Substitutions in a minibinder against a Methanosarcinales universal stress protein

The target is a universal stress protein from Methanosarcinales.

Target sequence: MKLLLPTDGSTYSENAAMVAGRIAKKHNAEIVIVHVVEDKGLGRKSWRESGAEQVTSSIKEKLVSMGCEESKLHAEIVDGNAPEKIVKTARMHNVDRIIIGTSGHTGIKKIMGSVTQKVLQISDTLVLVVPPDYKIEA

Starting binder sequence: SEAAIRKMRSIADQLRAEAKKYGARAIETYLDRENGPMSMKFQRGENTFTISFRASNSAESVVQYFKDVLEQ

Structure prediction before any mutation:
């Protein structure tokens, strides 16, 4: 079993990460952690300067602290259109499930972010959406 | 197609039945007849979550994923 976990480093992506981690422990599953950098034309040097690698490593550290096996956690940083790259990454890795948070810089209850809405529209993979007020035991 | 819609509705009924076993219920159901996905929002206590699936997904995989979420 292989899970895709899109993350932007926000607390909303941390809720999705905790859900993914619990499922992965139960099934001894692999997790592909993907972060999409939408800053076209700046290249890999800009990724490091923007903290993109810290986004994925922070989530990986959280998953390890929950008891996920580090050798089953894979981090990818890609650039481009976020929903398209999320779905492409899911296909390339033959993932079974996408676990994605809602986005919204305010966390307002009713708004599913545009990235998540588009992923639902274009994904052939099962998608779980974890809302910002989801309560997870640490 | 009508067969695809019937399959997705059958899966939705299975999810509703499974949800009851865990004290959860469907509070929103949306079927995109043009693009194919069905999306269902479930509530258990204060928690909600949404699962989205297509007719191309096996019923077994959808139901198992749903159970994995509820068994946390």
């Amino acid at each position: 079993m292989k899970l895709l976990l899109p993350t932007d480093g926000s607390t909303y992506s941390e809720n999705a990460a905790m859900v993914a981690g619990r499922i992965a422990k139960k099934h001894n599953a692999e997790i592909v952690i993907v972060h999409v950098v939408e800053d076209k034309g700046l290249g890999r040097k800009s990724w490091r300067e923007s903290g993109a690698e810290q986004v994925t490593s922070s989530i990986k550290e959280k998953l390890v602290s929950m008891g996920c096996e580090e050798s089953k956690l894979h981090a990818e940083i890609v650039d481009g259109n976020a929903p398209e790259k999320i779905v492409k990454t899911a296909r390339m890795h033959n993932v079974d499930r996408i676990i994605i948070g809602t986005s919204g810089h305010t966390g307002i209850k009713k708004i599913m972010g545009s990235v998540t809405q588009k992923v639902l529209q274009i994904s052939d993979t099962l998608v779980l959406v974890v809302p910002p007020d989801y309560k997870i035991e640490a | 197609s009508e067969a695809a819609i019937r399959k997705m509705r059958s899966i939705a009924d299975q999810l509703r039945a499974e949800a009851k076993k865990y004290g959860a219920r469907a509070i929103e159901t949306y079927l995109d007849r043009e693009n194919g996905p069905m999306s269902m929002k479930f509530q258990r206590g204060e928690n909600t979550f949404t699962i989205s699936f297509r007719a191309s997904n096996s019923a077994e995989s959808v139901v198992q994923y749903f159970k994995d979420v509820l068994e946390q």

Every structure and binding outcome described here is predicted by computation, and none is measured.

1. The first mutant changes binder aspartate 68 to leucine, and in the model it appears to bind less well than the template (the best design so far, here the starting sequence). Asp68, on the binder's second helix, forms salt bridges with target Lys26 and Arg97, and it both hydrogen-bonds to and rests against target His27. The mutant cannot be placed on the target with confidence, so its contacts are unknown. Leucine has neither charge nor side-chain hydrogen-bonding groups, which likely makes it a poor partner for this basic patch.

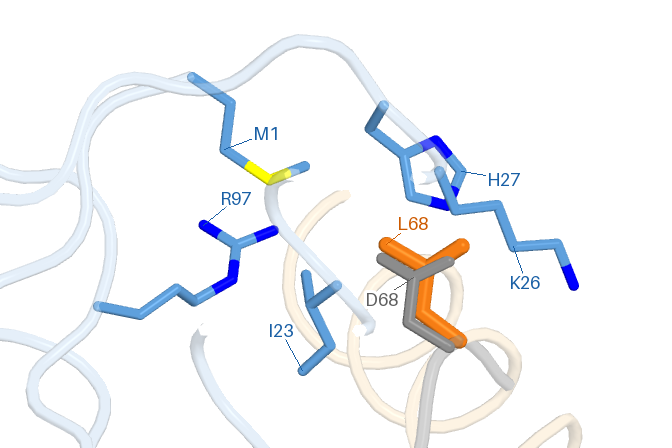
Aspartate 68 to leucine, with the old side chain in gray, the new one in orange, and target residues including Lys26, His27 and Arg97 in blue. These views use one predicted model apiece and draw its polar contacts as dashes; the text goes by what most predictions agree on, which may be fewer bonds.

2. In the asparagine 47 to tyrosine mutant, the predicted interaction with the target is greatly weakened. Asn47, on the binder's third strand, lies against target Tyr134 and Lys135 and hydrogen-bonds to the Lys135 backbone. No reliable arrangement emerges for the mutant. A small amide can approach a main chain closely, and the much larger ring probably cannot reproduce that geometry. Asn47 stays.

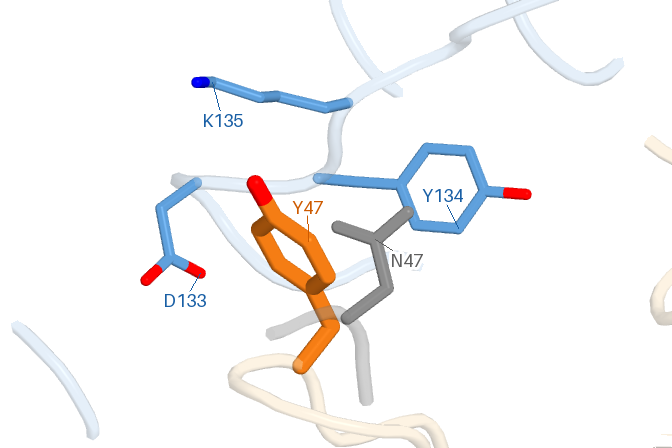
Asparagine 47 to tyrosine, with target Asp133, Tyr134 and Lys135.

3. Once serine 39 is changed to aspartate, the binder is expected to grip the target more loosely than the template does. Ser39, on the second strand, only grazes target Leu120, and the mutant's position on the target is uncertain. So slight a contact explains little, although a charge may be costly beside a hydrophobic side chain. The substitution is not kept.

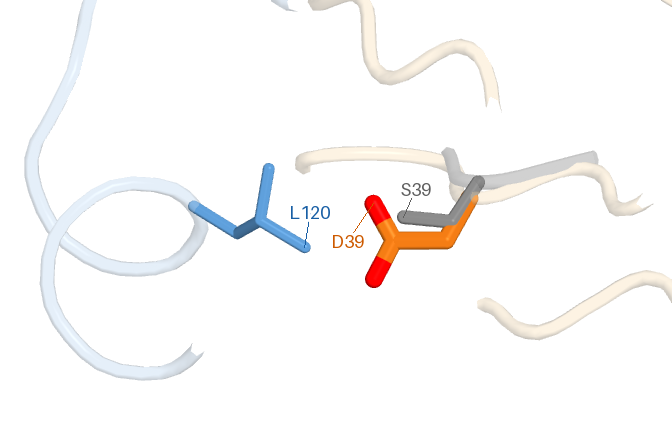
Serine 39 to aspartate, with target Leu120.

4. The substitution of serine 52 to threonine seems to hurt predicted binding severely. Ser52, on the third strand, forms a main-chain hydrogen bond with the backbone of target Val127, itself in a strand. Threonine could in principle make the same bond, yet the mutant yields no trustworthy complex. One possible reason is that its extra methyl group crowds the place where the two strands meet. The template keeps serine.

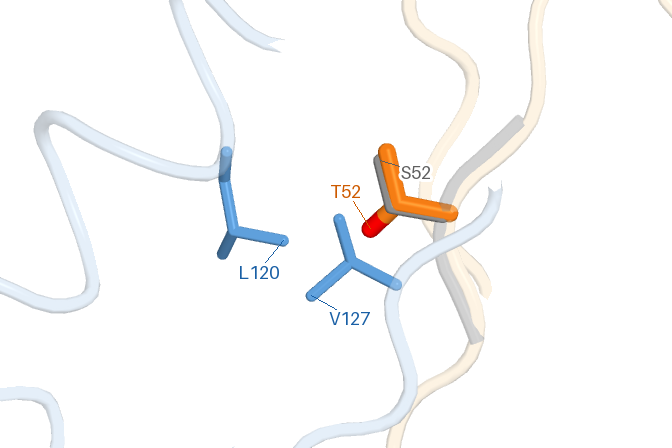
Serine 52 to threonine, with target Leu120 and Val127.

5. In the asparagine 57 to tryptophan mutant, the binder's computed hold on the target is far weaker. Asn57 sits in a loop, where it hydrogen-bonds to the backbone of target Asp124 and leans on target Leu126. The mutant is not docked with any certainty. As at position 47, a compact amide that bonds to the target backbone gives way to a large aromatic group, which plausibly fits poorly. Asn57 is retained.

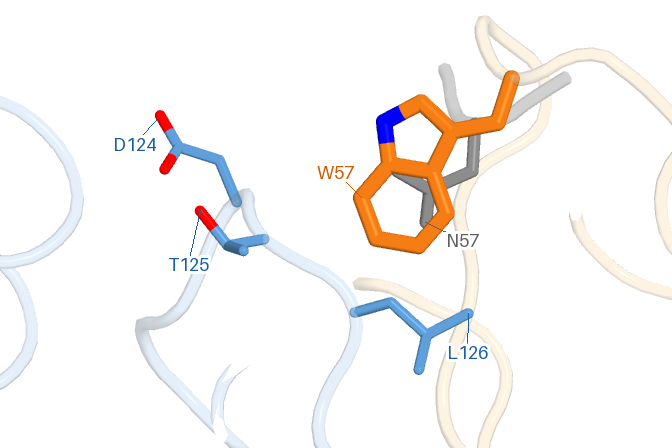
Asparagine 57 to tryptophan, with target Asp124, Thr125 and Leu126.

6. Changing arginine 54 to leucine probably impairs binding, according to the prediction. From a binder loop, Arg54 hydrogen-bonds to the backbones of target Gln121 and Ser123 and forms a salt bridge with target Asp124. The mutant's contacts cannot be read reliably, but a leucine side chain can supply none of these polar interactions, which may account for the decline. The template is unchanged.

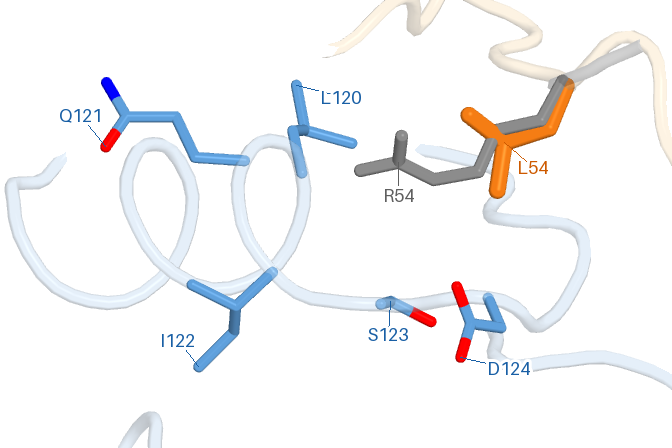
Arginine 54 to leucine, with the mutant laid onto the template's pose beside target residues Leu120 through Asp124.

7. The substitution modeled here is threonine 50 to aspartate, and it appears to impair binding greatly. Thr50, on the third strand, pairs with target Val129 through a backbone hydrogen bond and also nestles against that residue. The mutant has no well-defined binding mode. Aspartate is a poor strand former and would bring a charge next to a nonpolar side chain, and either property could disturb the pairing. Thr50 stays.

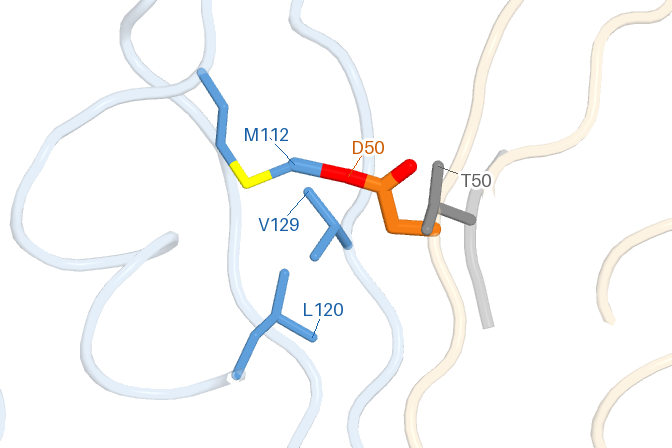
Threonine 50 to aspartate, with target Met112, Leu120 and Val129.

8. In the phenylalanine 49 to isoleucine mutant, the modeled interaction is weakened. Phe49, also on the third strand, presses against target Leu128 and Tyr134. The mutant complex is too uncertain to show what isoleucine touches. Both residues are hydrophobic, so the result suggests that the reach or flat shape of the ring matters, and phenylalanine is kept.

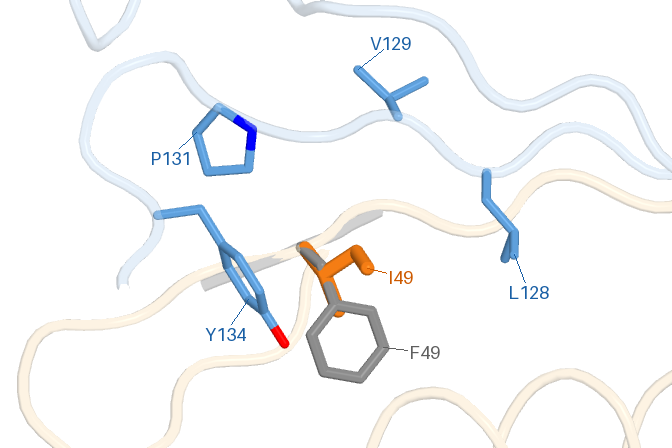
Phenylalanine 49 to isoleucine, with target Leu128, Val129, Pro131 and Tyr134.

9. Once glutamine 72 is changed to glutamate, the binder is predicted to grip the target about as tightly as the template does. Gln72, the binder's last residue, rests on target Arg22, whereas Glu72 only brushes target Arg22 and Glu137. Elsewhere, the salt bridge from binder Asp68 to target Lys26 is lost. The new carboxylate forms no salt bridge with the arginine, perhaps because a chain end is too mobile to hold one. The substitution is not carried forward.

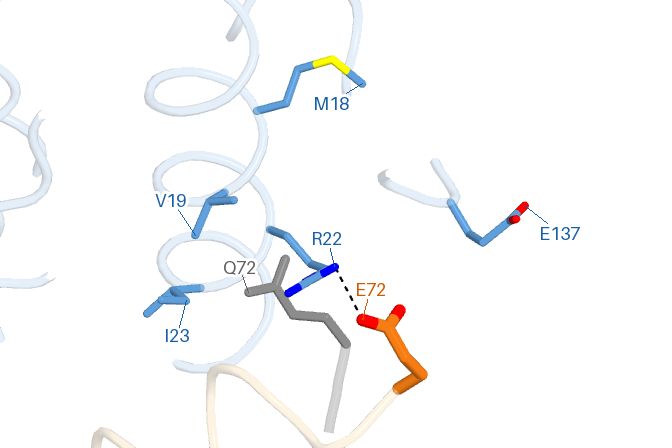
Glutamine 72 to glutamate, with target residues including Arg22 and Glu137.

10. The substitution of asparagine 35 to histidine seems to help predicted binding. Asn35, in a binder loop, has no persistent contact with the target, while His35 settles against Gln121 in a target helix. The imidazole ring offers a broader surface than the amide, and the gain likely comes from this added contact. The mutant becomes the template.

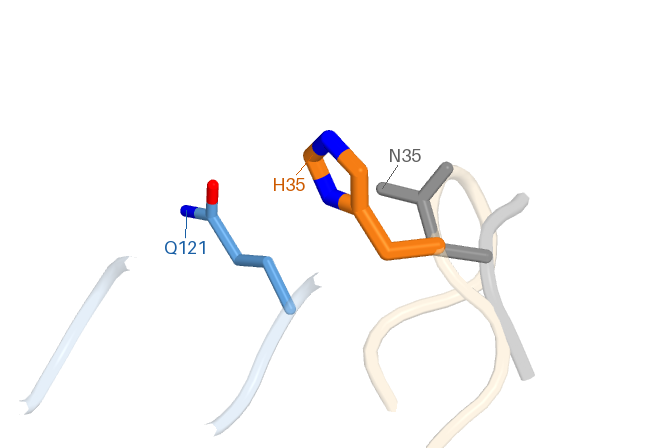
Asparagine 35 to histidine, with target Gln121.

11. In the tyrosine 30 to lysine mutant, the binder's modeled hold on the target is stronger. Position 30 lies on the first strand, and neither residue makes a lasting contact with the target, so the contacts do not explain the gain. An indirect effect on the binder's own fold or surface charge is possible. Lys30 joins His35 in the template.

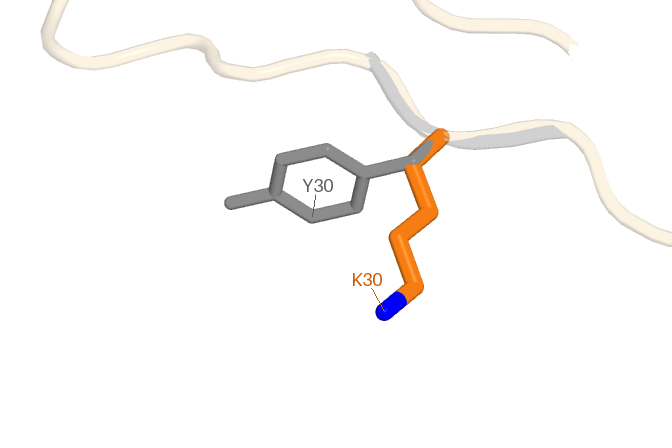
Tyrosine 30 to lysine, with no target residue near enough to be drawn.

12. Changing threonine 48 to valine probably impairs binding, judging by the model. At this third-strand position, both residues only skim target Pro131 and Tyr134. The mutant also regains the salt bridge from binder Arg54 to target Asp124, which the current template lacks, so the contacts do not account for the loss. Valine has nearly the shape of threonine, which hints at a role for the hydroxyl group. Thr48 is retained.

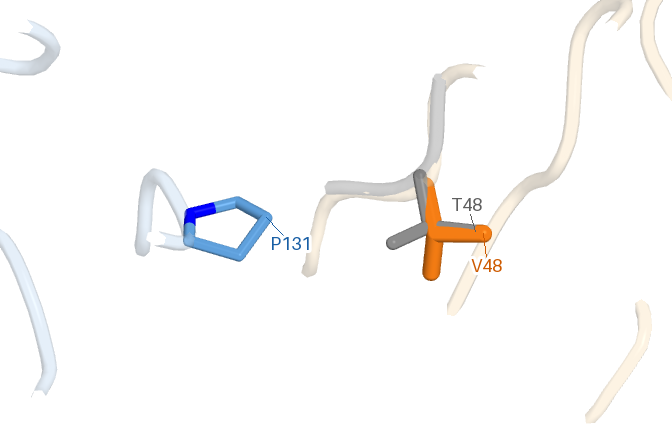
Threonine 48 to valine, with target Pro131.

13. The substitution modeled here is tyrosine 65 to leucine, and it appears to enhance binding greatly. Tyr65, on the second helix, lies against target Arg97, Leu126 and Leu128 and hydrogen-bonds to the backbone of target Ile98. Leu65 keeps the same packing partners without that bond. Elsewhere, binder Asn57 no longer rests on target Leu126, nor binder Gln72 on target Arg22. A large gain despite these losses suggests that tyrosine is too bulky here, or that its hydroxyl is costly to bury. Leu65 enters the template.

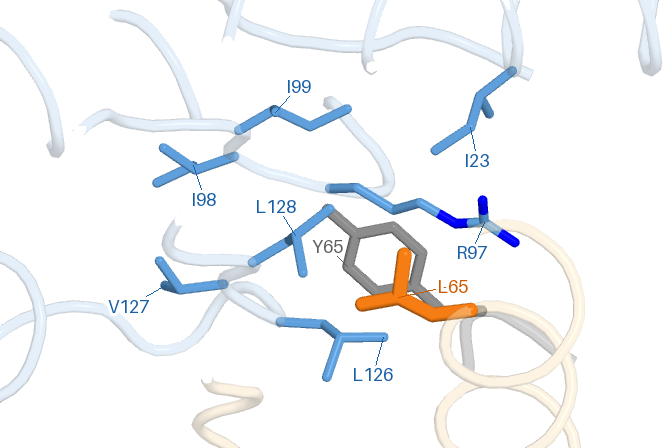
Tyrosine 65 to leucine, with target residues including Arg97, Ile98, Leu126 and Leu128.

14. In the glutamate 46 to proline mutant, the predicted interaction with the target is preserved. Glu46, in the loop before the third strand, forms a salt bridge with target Lys135, whereas Pro46 has no stable target contact. Meanwhile, binder Gln72 returns to target Arg22 and gains a hydrogen bond to the backbone of target Val19. Either the salt bridge contributes little, as is common for exposed ion pairs, or the other changes offset its loss. The template keeps Glu46.

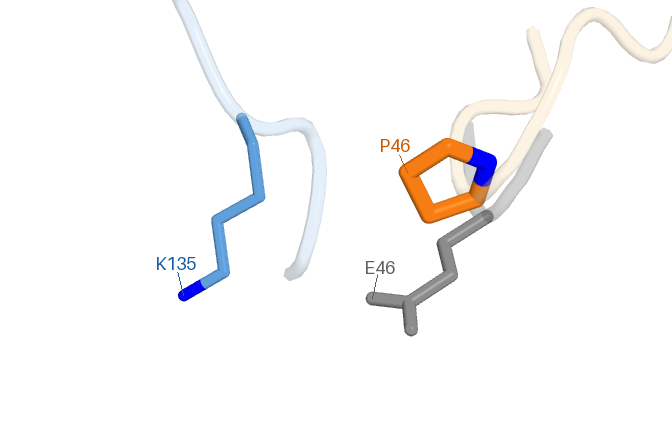
Glutamate 46 to proline, with target Lys135.

15. Once leucine 65 is changed to alanine, the expected grip on the target is about as tight as the template's. Ala65 still touches target Arg97 and Leu126 but does not reach Leu128. Other binder contacts shift: Ile51 meets target Leu128 as Phe49 leaves it, Val62 loses target Leu126, and Gln72 gains target Arg22. Because alanine does about as well as leucine, the earlier gain at this position likely owes more to removing tyrosine than to any particular leucine contact. Leu65 stays in the template.

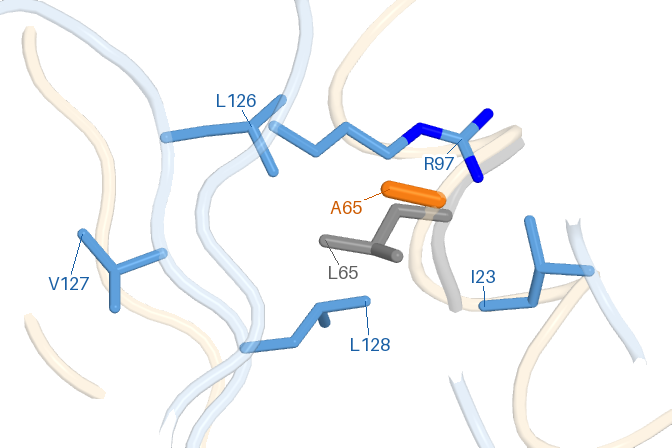
Leucine 65 to alanine, with target residues including Arg97, Leu126 and Leu128.

16. The substitution of threonine 50 to leucine seems not to matter for predicted binding. Like Thr50, Leu50 sits against target Val129 and shares a backbone hydrogen bond with it. Neither the hydroxyl nor the beta-branching of threonine therefore appears essential, and the large loss with aspartate, seen on an earlier template, plausibly reflects its charge or its poor fit to a strand. The substitution is not adopted.

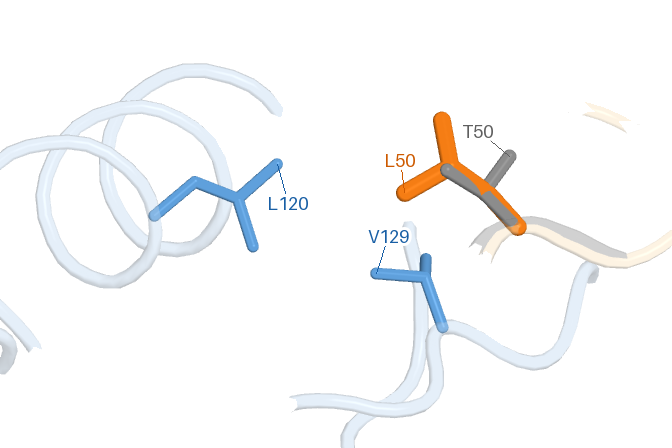
Threonine 50 to leucine, with target Leu120 and Val129.

The best design overall carries tyrosine 30 to lysine, asparagine 35 to histidine and tyrosine 65 to leucine. Its complex is modeled with confidence, and it is predicted to bind far better than the starting design.

Final binder sequence: SEAAIRKMRSIADQLRAEAKKYGARAIETKLDREHGPMSMKFQRGENTFTISFRASNSAESVVQLFKDVLEQ

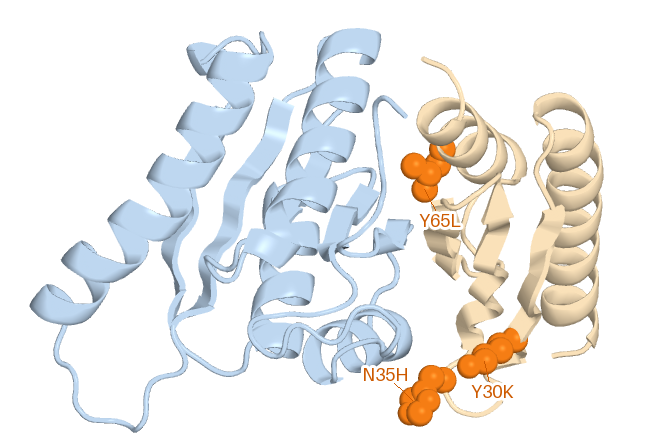
The whole final complex, with the target in pale blue, the binder in pale orange and the side chains that differ from the start as orange spheres.

Against this target, the predictions favor a binder whose third strand pairs with the backbone of target Val127 and Val129 through positions 52 and 50. Along that strand they prefer serine to threonine at 52, phenylalanine to isoleucine at 49 and threonine to valine at 48, and they accept uncharged threonine or leucine at 50. On the second helix, Val62 and Val69 cover target Leu126 and Leu128, and position 65 is best served by an aliphatic side chain, with leucine and alanine about equal.

Around this core, the predictions favor polar residues matched to their partners: asparagines at 47 and 57 and arginine at 54 for the target backbone, and aspartate at 68 for target Lys26, His27 and Arg97. They also favor histidine at 35, against target Gln121, and lysine at 30, for reasons the contacts do not reveal. Positions 46 and 72 tolerate the substitutions tried. The predictions weigh most heavily against large aromatic residues at 47, 57 and 65, aspartate at 50 and threonine at 52, and they also disfavor aspartate at 39 and leucine in place of the charged residues at 54 and 68.